Designing a nanobody against a Campylobacterota PIN domain-containing protein

The target is a PIN domain-containing protein from Campylobacterota, or possibly one domain of it: MMIKKLFFDANIILDMIDSDRGNVQKARELVYKALMKDIVLYTSCDILSNVYYVGRKKLEKSILVEEMLRILEIFDIVAIDKSLAYNALLENKIHLPLDFEDLLQSQCAMVSECDLIVTNDKKFAKAKVKHLSLDEALRTI

The starting nanobody, numbered sequentially along its chain, is: EVQLVESGGGLVQAGESLRLSCAASGSIFRPIEIGWYRQPPGKQREGVAAIFDESLIIYAESVKGRFAISKANAKNTVYLQMNSLRPEDTAVYYCKVRSRSKNYWGQGTQVTVSS

Computed backbone of the complex, before any changes:
């Protein structure tokens, strides 16, 4: 399978900027290997406010703003419109125990035609787009 | 706007060395990537070596230990030292800069390695 597009969930994005999470080197290595292979990297727009909120607990504001600008240099951001939100809610109606934010990210991955979602969250196993852990993605690309 | 001009390509025999240069003109704002890509005959372009975030160097596995990327910031120039060249290294080599979510590519320079 030729991988052309990867979607990163919120926790993998946080791994890139927060060394206390223990995955910063792996997350950055995956990103840069993907860029060298002309793989397009996606994340969703809703992740940005979450990354800011969590990041401000660990990083000085000017550093965090700079890191988030680097994220925007690397990733295409999937805008969330009414259609995406509607489809995520329809999926949640069918699968009530699933997390809405995960379903929204899954819809963003589908609309952008990502081949894989990169996440360490095992519950993504119910998403329609196939997912890999950070370690699995590093071995695959 | 950024313009990239590659030089240093040519015809060499297997086992020899070449040094490619890429001169950048224009203003480059904090590039995410400065690197080298190559397109072998009849194949897709592939990454060869890159400097990410001005510090992290990554090489394609096929060139590790043989190629070295470096840059001279004062000259706005990036280099690719290519040692122990093999016929499969034959390709058009392109310089790339990624800055502000935009990719800038040079025109390419031909490297041909004969046996």
């Amino acid at each position: 399978m030729m991988i052309k597009k990867l979607f990163f969930d919120a926790n993998i994005i946080l791994d890139m900027i927060d060394s206390d999470r223990g995955n910063v080197q792996k997350a950055r290595e995956l990103v840069y290997k993907a860029l060298m292979k002309d793989i397009v990297l996606y994340t969703s727009c809703d992740i940005l406010s979450n990354v800011y909120y969590v990041g401000r607990k660990k990083l000085e504001k000017s550093i965090l703003v700079e890191e988030m600008l680097r994220i925007l240099e690397i990733f295409d951001i999937v805008a969330i419109d009414k259609s995406l939100a509607y489809n995520a809610l329809l999926e949640n109606k069918i699968h009530l125990p699933l997390d809405f934010e995960d379903l929204l990210q899954s819809q963003c991955a589908m609309v952008s035609e990502c081949d894989l979602i990169v996440t360490n969250d095992k519950k993504f196993a119910k998403a329609k787009v196939k997912h890999l852990s950070l370690d699995e993605a590093l071995r695959t690309i | 706007e950024v313009q990239l001009v590659e030089s240093g390509g040519g015809l060499v025999q297997a086992g020899e060395s070449l040094r490619l240069s890429c001169a950048a003109s224009g203003s480059i704002f904090r590039p995410i990537e400065i690197g080298w890509y190559r397109q072998p005959p009849g194949k897709q372009r592939e990454g060869v070596a890159a400097i990410f975030d001005e510090s992290l160097i990554i090489y394609a596995e096929s060139v590790k230990g043989r190629f070295a990327i470096s840059k001279a910031n004062a000259k706005n120039t990036v280099y690719l030292q290519m040692n122990s060249l093999r016929p499969e290294d034959t390709a058009v080599y392109y310089c790339k800069v990624r800055s502000r979510s935009k990719n800038y590519w040079g025109q390419g320079t031909q490297v041909t390695v004969s046996s």

The site is helical. One stretch of the target presents Tyr32, Lys33, Leu35 and Met36, a largely hydrophobic patch, and another presents the charged Glu66, Arg70 and Glu73 beside Ile74. The nanobody meets them with all three CDR loops and part of its framework. Every structure and effect on binding described here is computed, not measured. Each step mutates the best design so far, called the template, and is compared with it.

Step 1 is I32P/S99M. The binder's Ile32, in CDR1, packs against target Arg70, Glu73 and Ile74, while Ser99 in CDR3 only grazes Glu73. The pair is predicted to impair binding and is dropped. Pro32 keeps only the Glu73 contact, and Met99 stays peripheral. Proline's shorter reach is a plausible cause, though the two mutations are not separated.

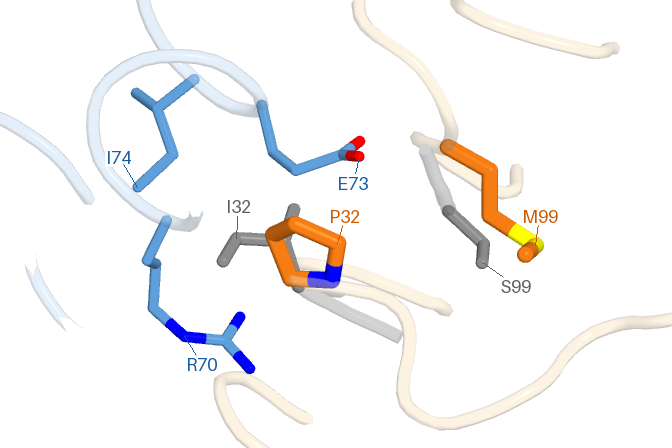
I32P/S99M near target Arg70, Glu73 and Ile74, with old side chains gray, new ones orange and target residues blue. Each close-up shows one of several predicted models, with close polar atoms joined by dashes; the text follows the consensus of the predictions, so the two can differ.

Step 2, I58L, changes a CDR2 isoleucine that rests on target Tyr32 and Met36. Predicted affinity is essentially unchanged, so the template stays. Leu58 holds Tyr32 but leaves Met36, and small contacts come and go elsewhere. The two hydrophobic isomers seem to serve about equally well.

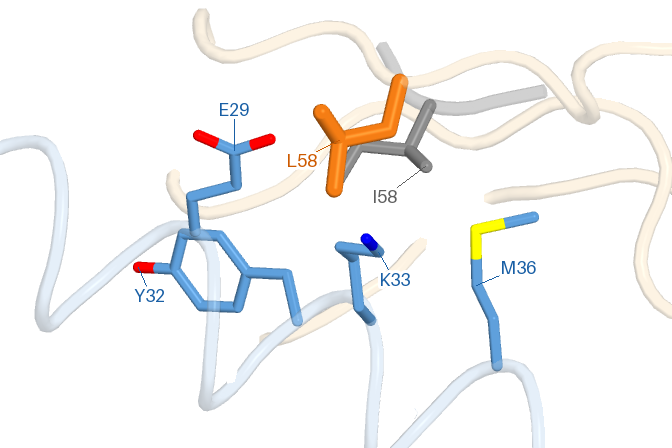
I58L beside target Glu29, Tyr32, Lys33 and Met36.

Step 3 is L56T, also in CDR2, where the leucine lies against target Tyr32. This mutation is expected to enhance affinity and enters the template. Thr56 still touches Tyr32, the binder's Asp53 now packs on that ring too, and framework Arg45 forms a salt bridge with target Asp38. A smaller, more polar residue may let the loop settle around the tyrosine.

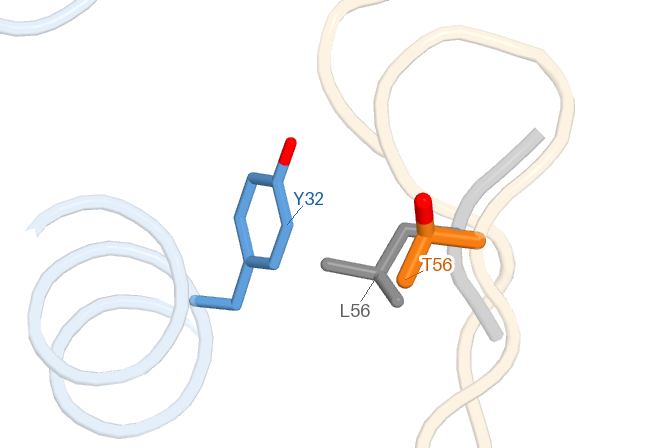
L56T beside target Tyr32.

Step 4 combines I58L/R98L. Ile58 contacts target Tyr32 and Met36, and Arg98 in CDR3 hydrogen-bonds to the backbone of target Glu73 and Ile74. The design is predicted to bind more tightly, and both mutations are carried forward. Leu58 makes the same contacts as isoleucine, while Leu98 gives up the hydrogen bonds and packs on target Leu35. Since I58L alone was neutral on the earlier template, the new hydrophobic contact at 98 is the likelier contributor.

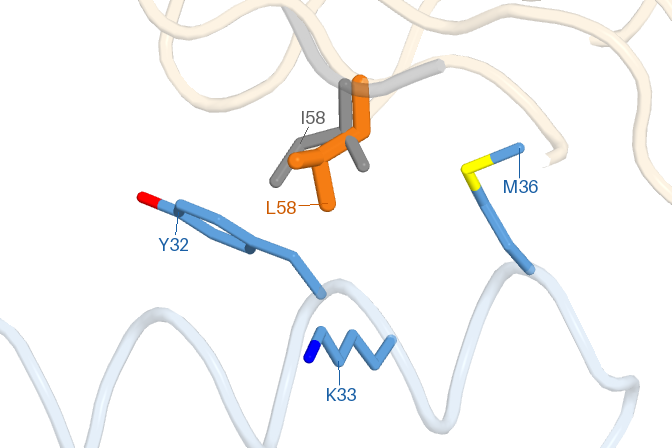
I58L beside target Tyr32, Lys33 and Met36.

Step 5 is D53E/S101G. Asp53 in CDR2 packs on and hydrogen-bonds to target Tyr32 and forms a salt bridge with Arg70. Ser101 in CDR3 brushes target Leu72 and Glu73. Together the mutations are predicted to improve binding, and both join the template. Glu53 repeats the aspartate's interactions and Gly101 hardly meets Glu73, so the contacts do not explain the gain. A longer acid or a more flexible loop could be responsible.

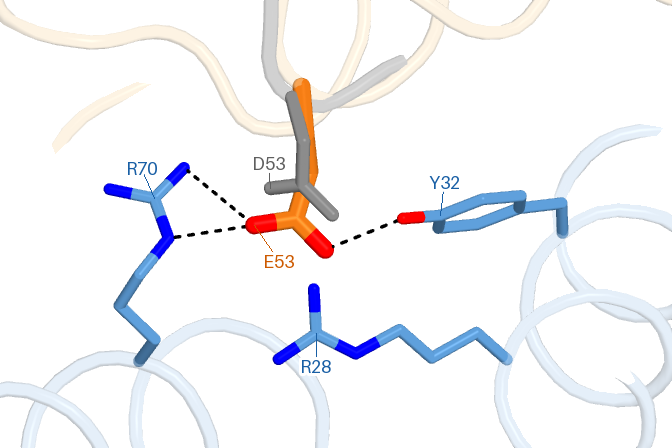
D53E with target Arg28, Tyr32 and Arg70.

Step 6, G101Y, puts an aromatic ring where the glycine only skims target Glu73. The variant is predicted to bind worse and is set aside. Tyr101 does pack on Glu73, but the backbone of the binder's Arg100 loses its hydrogen bond to that residue. The added packing apparently fails to pay for the disturbance to the loop.

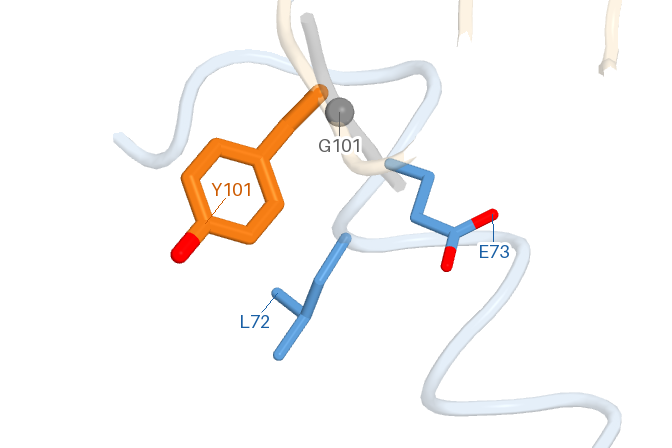
G101Y near target Leu72 and Glu73.

Step 7 tries G101P at the same glycine beside target Glu73. It is expected to reduce affinity sharply, and glycine stays. Pro101 makes no stable contact with the target. Arg100 trades its backbone hydrogen bond for a salt bridge to Glu73, and the binder's Glu53 loses its hydrogen bond to target Tyr32. Proline restricts backbone angles and probably forces CDR3 into a less suitable shape.

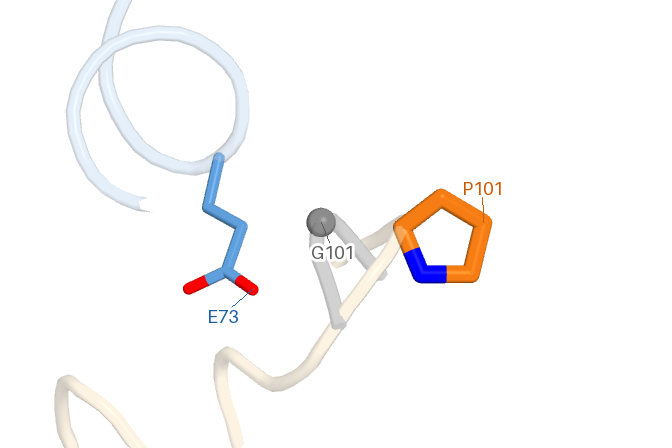
G101P near target Glu73.

Step 8 is F52L. Phe52, in CDR2, lies across target Tyr32, Leu35 and Met36. The mutant is predicted to bind far more weakly and is discarded. Leu52 reaches only Tyr32, and the Arg100 backbone bond to target Glu73 also disappears. Being hydrophobic seems insufficient here, as leucine cannot cover the surface that a broad ring does.

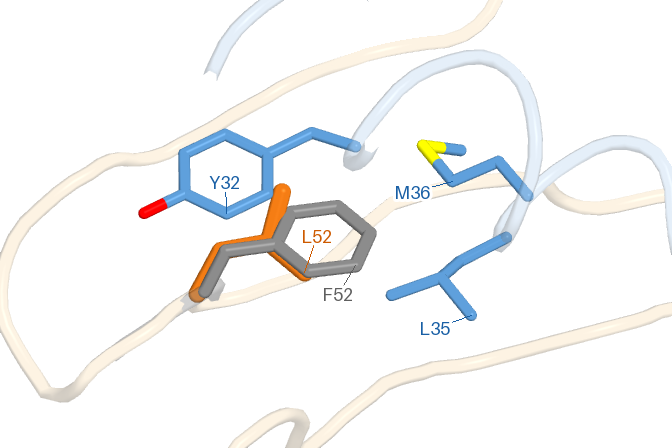
F52L against target Tyr32, Leu35 and Met36.

Step 9 pairs E33F/L58G. The binder's Glu33, in CDR1, is at the fringe of target Leu35, and Leu58 packs on target Tyr32 and Lys33 in the current template. Predicted binding is about level, and neither mutation is kept. Phe33 packs on Leu35 and Met36, and the Gly58 backbone hydrogen-bonds to Tyr32. Among other shifts, the binder's Lys96 gains a salt bridge to target Asp38, while its Arg30 loses one to Glu66. Gains and losses may simply cancel.

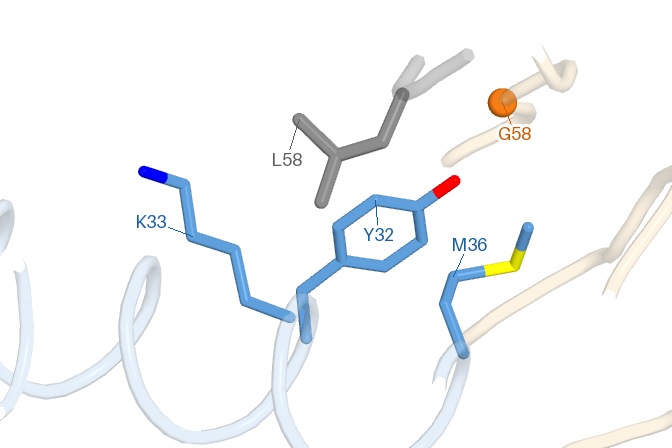
L58G beside target Tyr32, Lys33 and Met36.

Step 10 is L58F/G101Y, replacing the leucine on target Tyr32 and Lys33 and the glycine near Glu73. This combination is predicted to impair binding, so the template is retained. Phe58 spreads over Glu29, Tyr32 and Met36, while Tyr101 again packs on Glu73 as the Arg100 backbone bond is lost. The result resembles G101Y alone, suggesting that the larger residue at 58 offers no rescue.

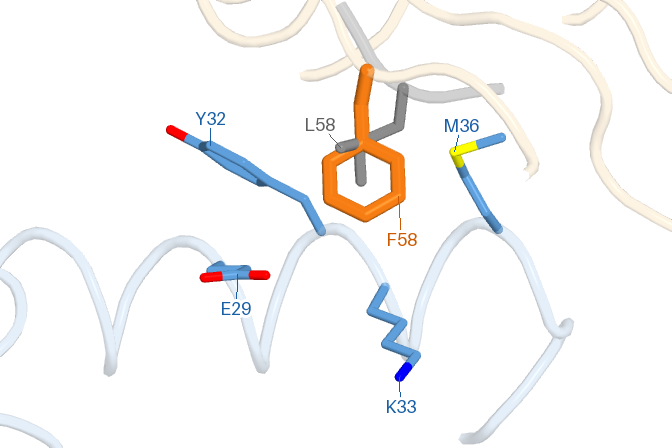
L58F beside target Glu29, Tyr32, Lys33 and Met36.

Step 11, Y59V, shrinks a CDR2 residue that has only glancing contact with target Met36. No appreciable change in affinity is expected, and the tyrosine remains. Val59 is just as marginal, which fits a position at the edge of the interface.

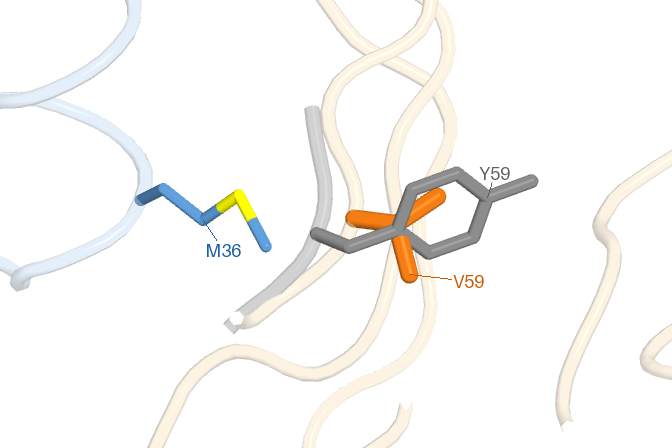
Y59V near target Met36.

Step 12 is F52L/L58I. Phe52 covers target Tyr32, Leu35 and Met36, and Leu58 touches Tyr32 and Lys33. The design is predicted to bind much worse and is not adopted. Ile58 contacts Tyr32 and Met36, but Leu52 again holds only Tyr32, and the Arg100 backbone bond is gone. As in step 8, the missing ring is the likely cause, and reaching Met36 from position 58 does not seem to replace it.

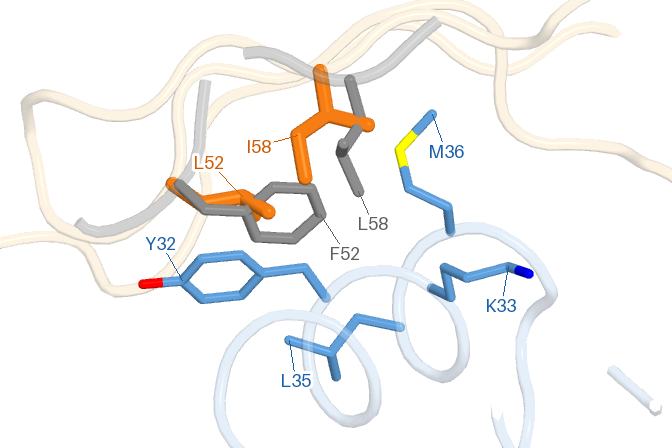
F52L/L58I against target Tyr32, Lys33, Leu35 and Met36.

Step 13 is P31S/G101P. Pro31 in CDR1 has no persistent target contact in this template, and Gly101 sits lightly by target Glu73. A large reduction in affinity is expected, and both mutations are dropped. Neither new residue holds the target, and the nanobody shifts its pose, losing the Arg30 salt bridge to target Glu66 and the packing of its Ile32 on Glu73. G101P alone had a similarly large effect, so little can be concluded about Ser31.

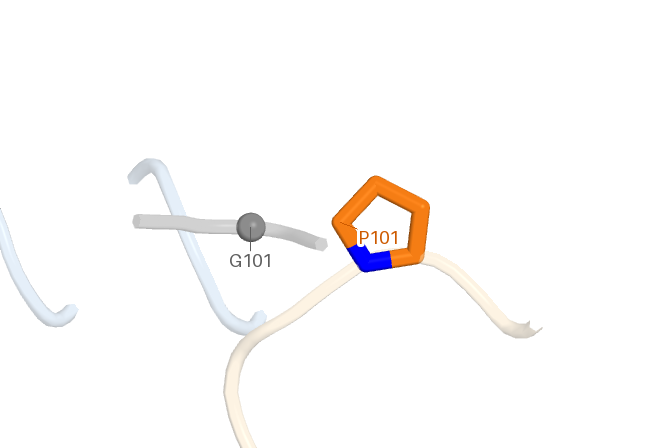
G101P, with the old binder laid onto the new pose and no target residue close enough to be drawn.

Step 14, F52V/G101N, changes the ring on target Tyr32, Leu35 and Met36 along with the glycine by Glu73. Much weaker binding is predicted, and the template stands. Val52 touches only Tyr32, and Asn101 makes faint contacts with target Leu72, Glu73, Phe75 and Asp76. Lost coverage at 52 could account for this, as with leucine, although the asparagine's share is unknown.

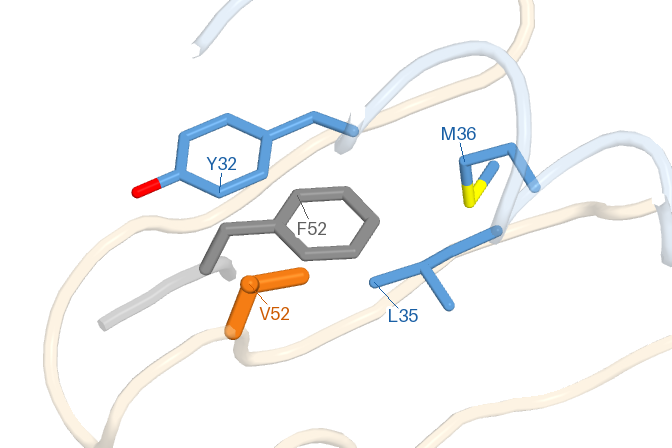
F52V against target Tyr32, Leu35 and Met36.

Step 15 is A50L/F52Y, both in CDR2. Ala50 scarcely reaches target Met36, and Phe52 packs on Tyr32, Leu35 and Met36. The pair is predicted to impair binding severely and is left out. Leu50 now packs on Leu35 and Met36, while Tyr52 keeps Tyr32 and Leu35 but exchanges Met36 for Ile74. The binder's Ile32 loses Ile74, and its Arg30 loses the salt bridge to target Glu66. Crowding by the leucine or the added hydroxyl may displace the ring, and neither is tested alone.

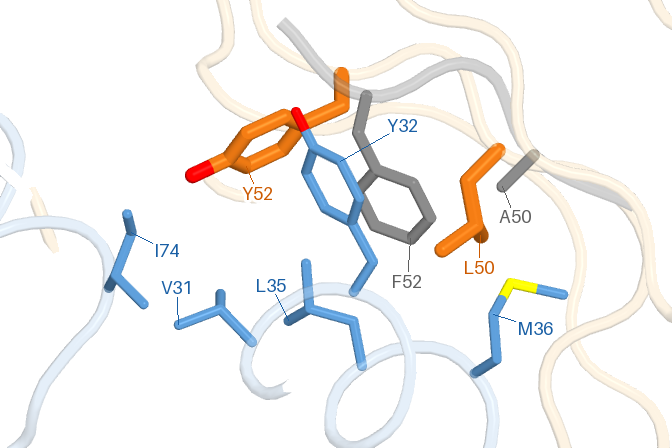
A50L/F52Y against target Val31, Tyr32, Leu35, Met36 and Ile74.

The best design overall is the template from step 5. It carries D53E/L56T/I58L/R98L/S101G, has a confidently modelled interface, and is predicted to bind far more tightly than the start. Its sequence is: EVQLVESGGGLVQAGESLRLSCAASGSIFRPIEIGWYRQPPGKQREGVAAIFEESTILYAESVKGRFAISKANAKNTVYLQMNSLRPEDTAVYYCKVLSRGKNYWGQGTQVTVSS

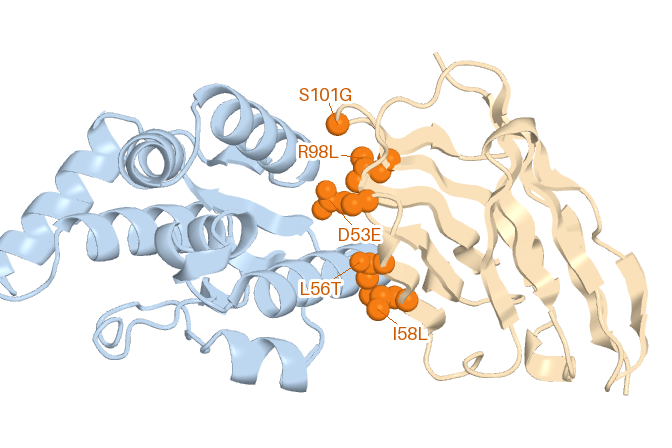
The final complex, with the target pale blue, the binder pale orange and side chains that differ from the start shown as orange spheres.

On this target, the predictions favor a binder that covers the patch of Tyr32, Leu35 and Met36. Phenylalanine at binder position 52 spans all three, supported by framework Tyr37, which packs on Met36 and hydrogen-bonds to the Leu35 backbone. Threonine is preferred to leucine at 56, and the favored design has leucine at 98 against target Leu35. Position 58 accepts leucine or isoleucine, and 59 tolerates valine.

Around this patch, the favored design uses an acid at 53 to link target Tyr32 and Arg70, Arg30 to pair with target Glu66, and Ile32 to pack on target Arg70, Glu73 and Ile74. Glycine at 101 is compatible with the hydrogen bond from the Arg100 backbone to target Glu73. The predictions argue against smaller aliphatic residues at 52 and against proline or tyrosine at 101. Less certainly, because they were tried only in combination, they discourage proline at 32 and enlarging 50 and 52 together.